Interviewer: The target is the chaperone modulator CbpM from Pseudomonadota: MNESIDEPHAYRAEAHYEVTIEHVCLACGTDEQTIEVLVHEGVLDVAGHRPQDWRFDAAALARARRAVRLMRELHVNAAGVALALDLMDE

The starting antibody Fv, numbered sequentially along its heavy (HC) and light (LC) chains, is: VH: EVQLVESGGGLVQPGGSLRLSCAASGFTIRDSLMHWVRQAPGKGLEWVASIFAPSSIISYADSVKGRFTISADTSKNTAYLQMNSLRAEDTAVYYCARAALDDDDDSDALLILFMAYWGQGTLVTVSS VL: DIQMTQSPSSLSASVGDRVTITCRASQSISSFLAWYQQKPGKAPKLLIYSATSLQSGVPSRFSGSRSGTDFTLTISSLQPEDFATYYCQQAGSLIYTFGQGTKVEIK

Here is the predicted structure of the unmutated complex.
């Protein structure tokens, strides 16, 4: 899959990043610490500096749901799920 | 086909208790965001509670906090609303609702924040 | 809690009319607003999510728009099956709230 950077990608950071960490936690059934680790491991793209100011787009929300579900079902940590999702993306 | 069927409504005196059930079919409630929404006769919709099953991440409307308990049993594919200390203003049709179906199409992820599937409702009447 | 002020409370219109219904949020809810249709004796049906996105299976005569904290549901050409009560619902916070509803009556 070709993931090129162009003008649609450049402007999306503010227009599409409206989901808060609280929304992600509710939608995934998990805590902020877990979401913070997934961001740190590179699983999730975010806008903003601190967790309370983070904003996620629809793709990040979907990816967070997949990641949390996989962590539970496979009993893997965030690093393991980050690898698994990277492989599935290829 | 996705279906939600509420049950357990009925007539109860003020101060009484009832337990509502929401039996799901056509999908598993595991990793689902489930809601209870009520509608008093002739009135609008009021959100009551949400749960992400089975993790028990839960939120309640202020009007029911401390009196109502939402729960889920994934082995029975059923969500519950335990209603205690019932008041006349709790009289309503109670709907079970679910956020959008999970998984295969990431383009619909924002639907998880909204109530895409609804049951038929069950009536709770709180009256002396 | 975020208050949703919905207007009008009711309206009457003819088949073919353009109908608009508005909701105003008491604070920012981003684009996290849904519109539901409820017919008598039935559960609500999701029409629009995320302010502007049309739910699957919903006719294209329904559309949603946003300007700041003001949100609009438009029915471009009212049909007989569109008589119903319409509700907006915000998901900008974890404490969800609905507008009070708009009853659309067809002459």
């Amino acid at each position: 899959m070709n993931e090129s950077i162009d003008e649609p990608h450049a402007y999306r950071a503010e227009a599409h990043y409206e989901v808060t960490i609280e929304h992600v936690c509710l939608a995934c059934g998990t805590d902020e610490q877990t979401i913070e680790v997934l961001v740190h491991e590179g699983v999730l793209d975010v806008a903003g500096h601190r967790p309370q100011d983070w904003r996620f787009d629809a793709a990040a929300l979907a990816r967070a749901r997949r990641a949390v579900r996989l962590m539970r079902e496979l009993h893997v940590n965030a690093a393991g799920v980050a690898l698994a999702l990277d492989l599935m993306d290829e | 086909e996705v279906q939600l069927v509420e049950s357990g409504g009925g007539l109860v005196q003020p101060g009484g208790s009832l337990r509502l059930s929401c039996a799901a079919s056509g999908f598993t409630i595991r990793d689902s965001l489930m809601h209870w929404v009520r509608q008093a006769p002739g009135k609008g919709l009021e959100w009551v509670a949400s749960i992400f099953a089975p993790s028990s991440i839960i939120s309640y409307a202020d009007s029911v906090k401390g009196r109502f308990t939402i729960s889920a049993d994934t082995s029975k594919n059923t969500a519950y609303l335990q209603m205690n200390s019932l008041r006349a203003e709790d009289t309503a049709v109670y709907y079970c609702a679910r956020a959008a179906l999970d998984d295969d199409d990431d383009s619909d992820a924002l639907l998880i924040l909204f109530m895409a599937y609804w049951g038929q409702g069950t009536l709770v009447t709180v009256s002396s | 809690d975020i208050q949703m002020t919905q207007s009008p409370s009711s309206l009457s219109a003819s088949v073919g009319d353009r109908v608009t219904i508005t909701c105003r949020a008491s604070q920012s809810i981003s684009s996290f607003l849904a519109w539901y249709q409820q017919k008598p004796g039935k559960a609500p049906k999701l029409l629009i999510y995320s302010a502007t996105s049309l739910q699957s299976g919903v006719p294209s005569r329904f559309s949603g728009s946003r300007s700041g904290t003001d949100f609009t549901l438009t029915i471009s050409s009212l049909q007989p099956e569109d008589f119903a009560t319409y509700y907006c619902q915000q998901a900008g916070s974890l404490i969800y709230t609905f507008g009070q509803g708009t009853k659309v009556e067809i002459k």

Designer: All structures and changes in binding here are predictions, not measurements.

Interviewer: What does HC A109N, in CDR-H3, do?

Designer: Predicted affinity falls. Alanine rests against target A62, whereas asparagine finds no stable partner and the pose shifts. A small nonpolar side chain probably suits this helix surface better.

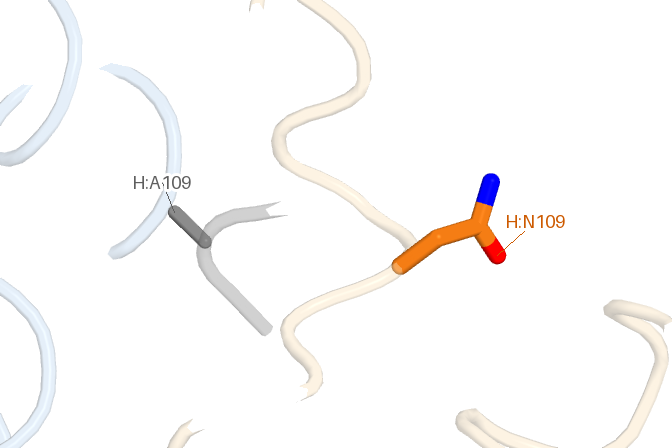
HC A109N, with the old binder overlaid on the new pose, the old side chain gray and the new orange; target residues, blue in close-ups, are too distant to draw. In every panel, a dashed line is a polar contact in that particular model; the text counts only contacts that most of the models share.

Interviewer: And LC F32L, in CDR-L1?

Designer: The modelled interface improves, and this becomes the baseline. Leucine keeps the ring's contacts with target E18 and V19 but gives up H23, so the contacts do not explain the gain.

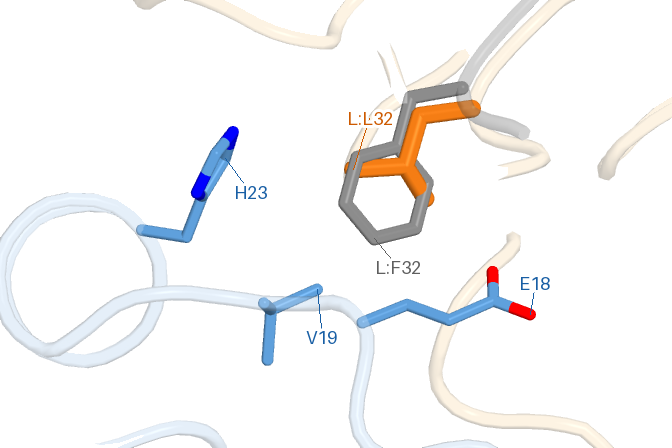
LC F32L with target E18, V19 and H23.

Interviewer: What about HC L33R with LC G92D and L94P?

Designer: A predicted loss. HC R33 still meets target L26, and LC D92 adds a hydrogen bond to H23. But LC P94 only grazes L26, where leucine covered E22, H23 and L26, and the pose shifts. Lost packing may outweigh the new bond, though no replacement is isolated.

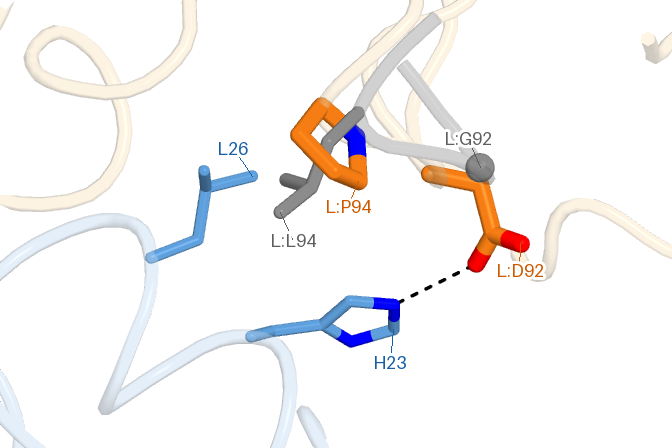
LC L94P and G92D with target H23 and L26, the old binder overlaid on the new pose.

Interviewer: How does HC L113I fare with LC L32F and L94M?

Designer: Predicted affinity falls sharply. HC I113 stays on target H23 and the restored LC phenylalanine regains it, while LC M94 keeps L26 but loses E22 and H23. Undoing the earlier gain and reducing coverage at LC 94 could both contribute.

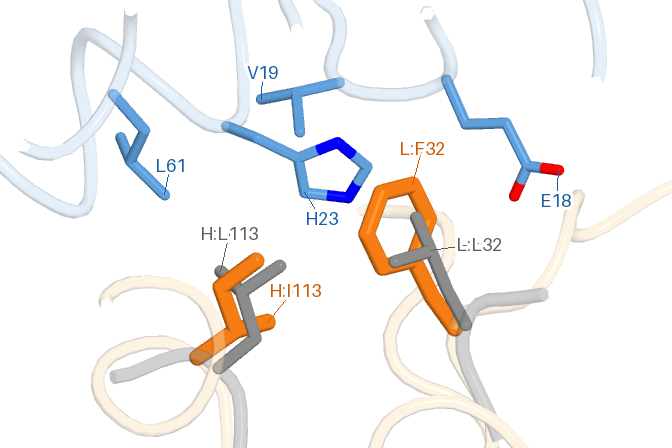
LC L32F and HC L113I with target E18, V19, H23 and L61.

Interviewer: What happens with HC L110N?

Designer: The predicted effect is negative. Leucine packs against target A58, while asparagine merely brushes V19, A58 and L61. Those nonpolar side chains offer an amide no hydrogen bonds, which may explain it.

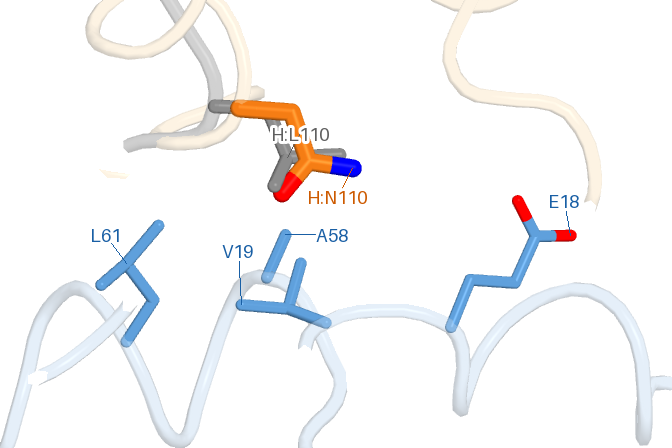
HC L110N with target E18, V19, A58 and L61.

Interviewer: And HC I112R, in the same loop?

Designer: The modelled interface deteriorates. Isoleucine lies against target A27 and R65. Arginine hydrogen-bonds to the A27 backbone but leaves R65 and sits near the target's R72 in a shifted pose. Charge repulsion is a plausible cost.

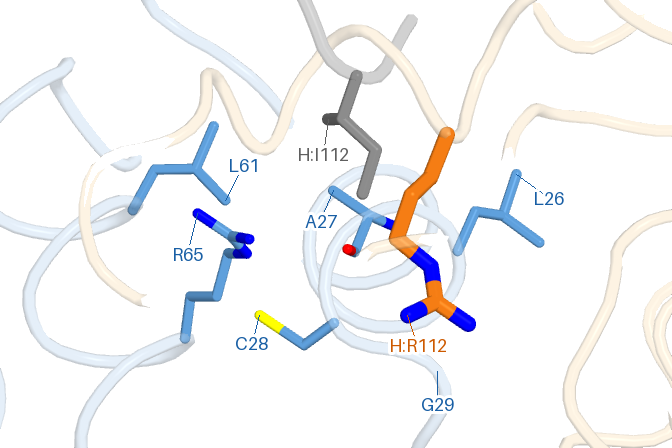
HC I112R with target A27, L61, R65 and neighbors.

Interviewer: What does LC A91Y do in CDR-L3?

Designer: It brings a large predicted loss. Alanine makes a backbone hydrogen bond with target H23, and with tyrosine the complex cannot be placed reliably. The ring may be too bulky, but there are no dependable contacts to confirm that.

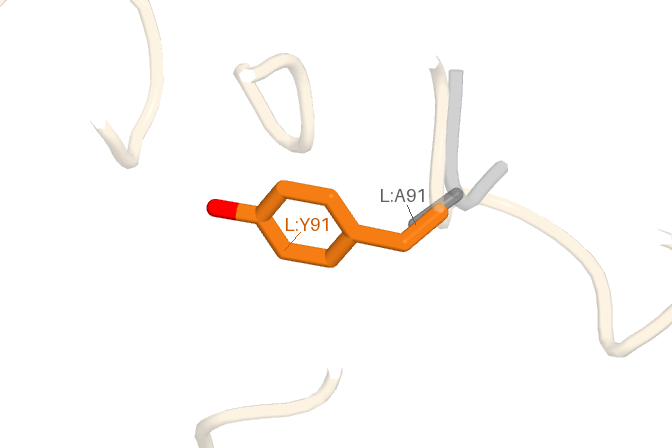
LC A91Y overlaid on the earlier design's pose, with no target residue near enough to draw.

Interviewer: What about HC I112G?

Designer: Predicted affinity falls. Glycine gives up the packing on target A27 and R65, only skimming L26, and the binder shifts. Together with the arginine result, this suggests the position needs nonpolar bulk.

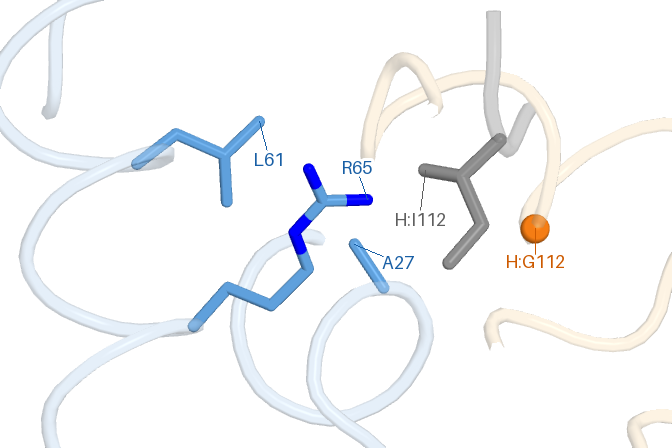
HC I112G with target A27, L61 and R65.

Interviewer: And HC L33N, F52V and I112P together?

Designer: The predicted effect is negative, and the pose moves. HC N33 keeps target L26, and HC P112 keeps A27 but loses R65. In CDR-H2, phenylalanine covered target A27, C28 and G29, whereas valine hardly reaches L26. Shorter side chains may leave gaps, but their individual costs are unknown.

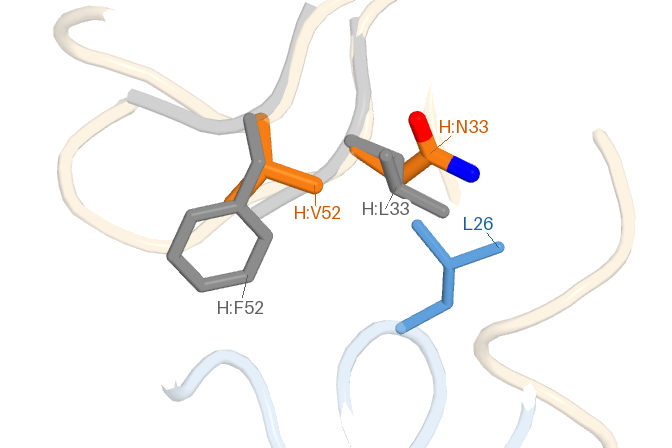
HC F52V and L33N with target L26, the old binder overlaid on the new pose.

Interviewer: How does LC S31D turn out?

Designer: As a predicted loss. Serine hydrogen-bonds to target E18, while aspartate loses that bond and sits loosely by H16 and Y17. An acid is probably a poor substitute for a hydroxyl beside glutamate.

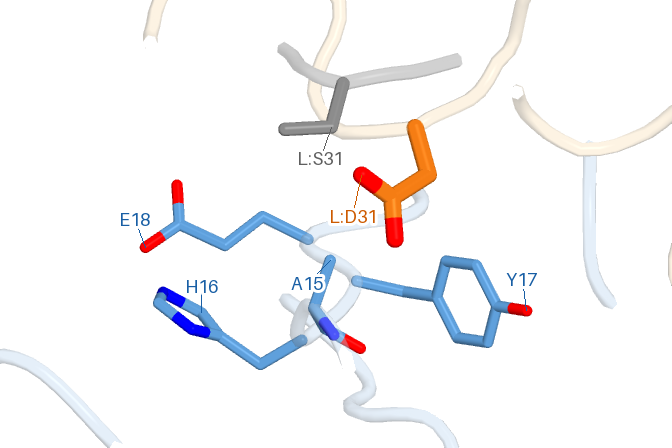
LC S31D with target A15, H16, Y17 and E18.

Interviewer: What does LC L94I do?

Designer: Predicted affinity rises, so it joins the baseline. Isoleucine covers target E22, H23 and L26 just as leucine does. Elsewhere, HC I57 gains target T30 and LC L32 loses V19. The different branching may fit this helix better, though the contacts do not settle it.

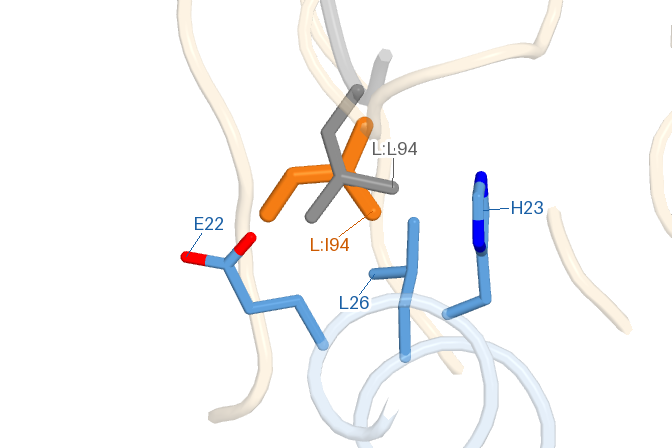
LC L94I with target E22, H23 and L26.

Interviewer: And HC D105Q?

Designer: The prediction is essentially unchanged, and the baseline stays. Neither side chain holds a lasting contact with the target, so this charge seems to matter little.

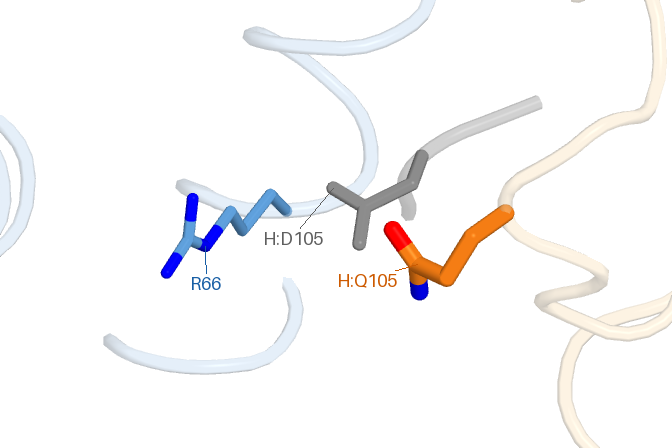
HC D105Q with target R66.

Interviewer: What about HC P54L and I112L with LC S30F?

Designer: A predicted gain, and all three enter the baseline. HC L54 reaches target R72, where proline had no stable contact. HC L112 retains the baseline's contacts with L61 and R65 but releases A27. LC F30 keeps serine's contact with E18 and adds R55. Arginine offers a hydrocarbon stem and a flat head to pack against, which may help, but the credit belongs to the set.

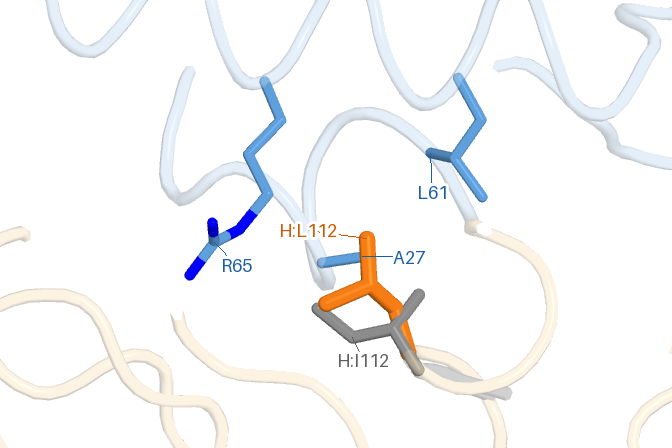
HC I112L with target A27, L61 and R65.

Interviewer: How does HC D102Y fare with LC L32H and A91I?

Designer: The modelled interface deteriorates severely. HC 102 trades a backbone hydrogen bond with target R65 for packing on A62. LC H32 keeps E18, adding a bond to its backbone and contact with H23. LC I91 preserves the H23 bond, but LC I94 loses its contact there. Crowding near H23 would fit the earlier tyrosine result, though this step cannot prove it.

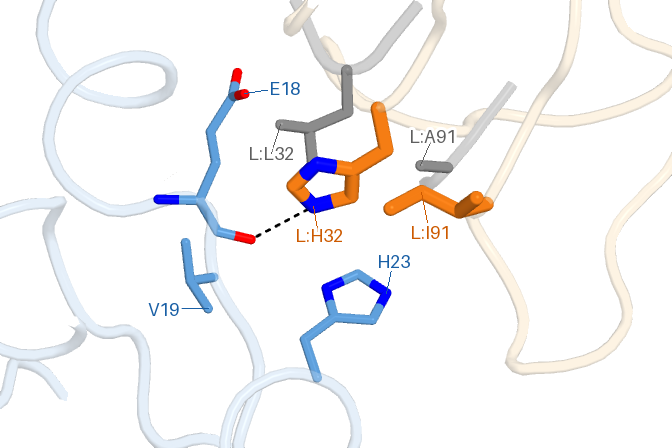
LC L32H and A91I with target E18, V19 and H23.

Interviewer: And HC L101V?

Designer: The predicted effect is neutral, so leucine stays. Both residues only graze target R65, so shortening the side chain probably removes little.

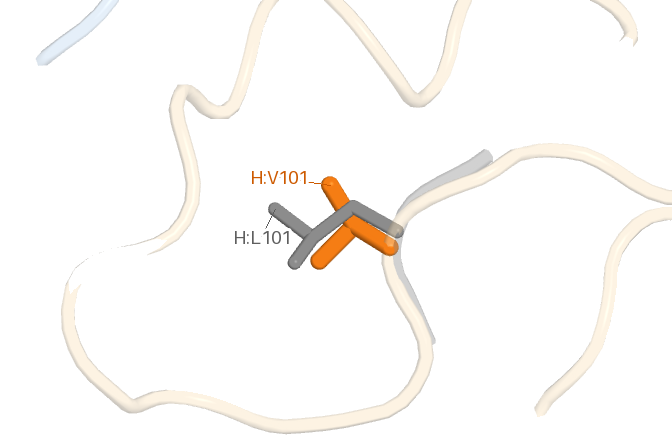
HC L101V, with no target residue near enough to draw.

Interviewer: What happens with HC F52K plus LC S31D and Y96Q?

Designer: Predicted affinity falls steeply. HC K52 bonds to the target A27 backbone and keeps G29, but loses the packing on A27 and C28. LC D31 replaces hydrogen bonds to E18 with a like charge, and LC Q96 loses a faint contact with L26. Both HC salt bridges to target R69, from D31 and D103, also disappear. LC S31D is unfavorable alone, so it likely contributes.

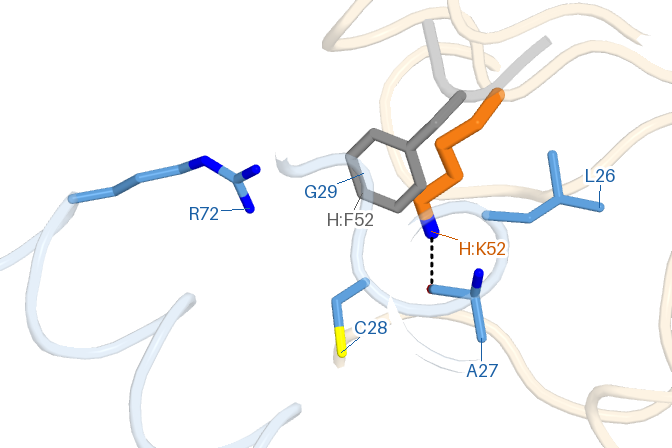
HC F52K with target L26, A27, C28, G29 and R72.

Interviewer: And HC D31Y, F52H and S59I?

Designer: The modelled interface holds about level, and the baseline stands. HC Y31 swaps the salt bridge with target R69 for packing. HC H52 preserves contact with A27, C28 and G29 and adds a bond to the A27 backbone. HC I59 settles against L26, which serine only brushed. Gains and losses may cancel.

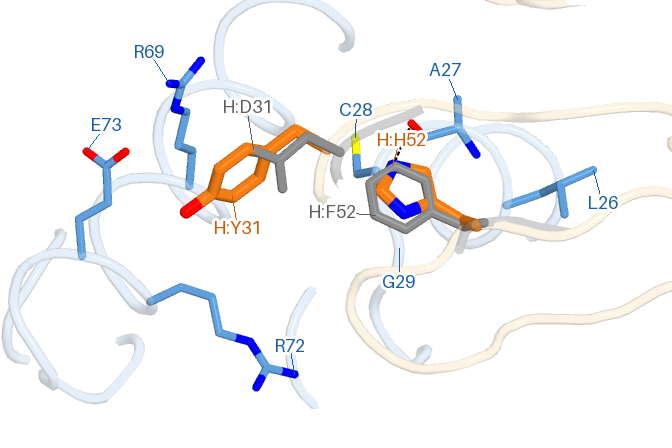
HC F52H and D31Y with target A27, C28, G29, R69 and R72.

Interviewer: Which design is best overall?

Designer: The one carrying HC P54L and I112L with LC S30F, F32L and L94I. It shows a large predicted gain over the start, with a confidently modelled interface: VH: EVQLVESGGGLVQPGGSLRLSCAASGFTIRDSLMHWVRQAPGKGLEWVASIFALSSIISYADSVKGRFTISADTSKNTAYLQMNSLRAEDTAVYYCARAALDDDDDSDALLLLFMAYWGQGTLVTVSS VL: DIQMTQSPSSLSASVGDRVTITCRASQSIFSLLAWYQQKPGKAPKLLIYSATSLQSGVPSRFSGSRSGTDFTLTISSLQPEDFATYYCQQAGSIIYTFGQGTKVEIK

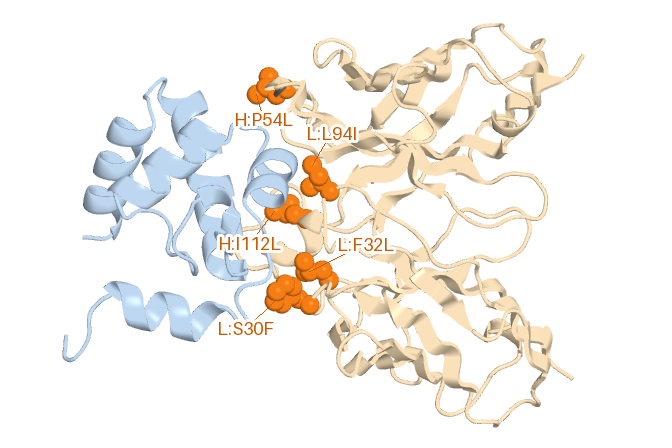
The final complex, target pale blue and binder pale orange, with side chains that differ from the start as orange spheres.

Interviewer: What does this target want from a binder?

Designer: The predictions favor nonpolar packing on its helices: alanine at HC 109 against target L61 and A62, leucine at HC 110 against A58, leucine or isoleucine at HC 112 against L61 and R65, and isoleucine at LC 94 across E22, H23 and L26. A ring at HC 52 appears to suit target A27 through G29. HC L54 and LC F30, tested only as part of a set, reach target R72 and R55.

Around target E18 and H23, the predictions favor serine at LC 31, leucine at LC 32 and alanine at LC 91. Aspartates at HC 31 and 103 pair with target R69, although the first may be replaceable.

They argue against an acid at LC 31, bulk at LC 91, asparagine at HC 109 or 110, and arginine or glycine at HC 112. In these models, a new hydrogen bond does not reliably make up for lost packing.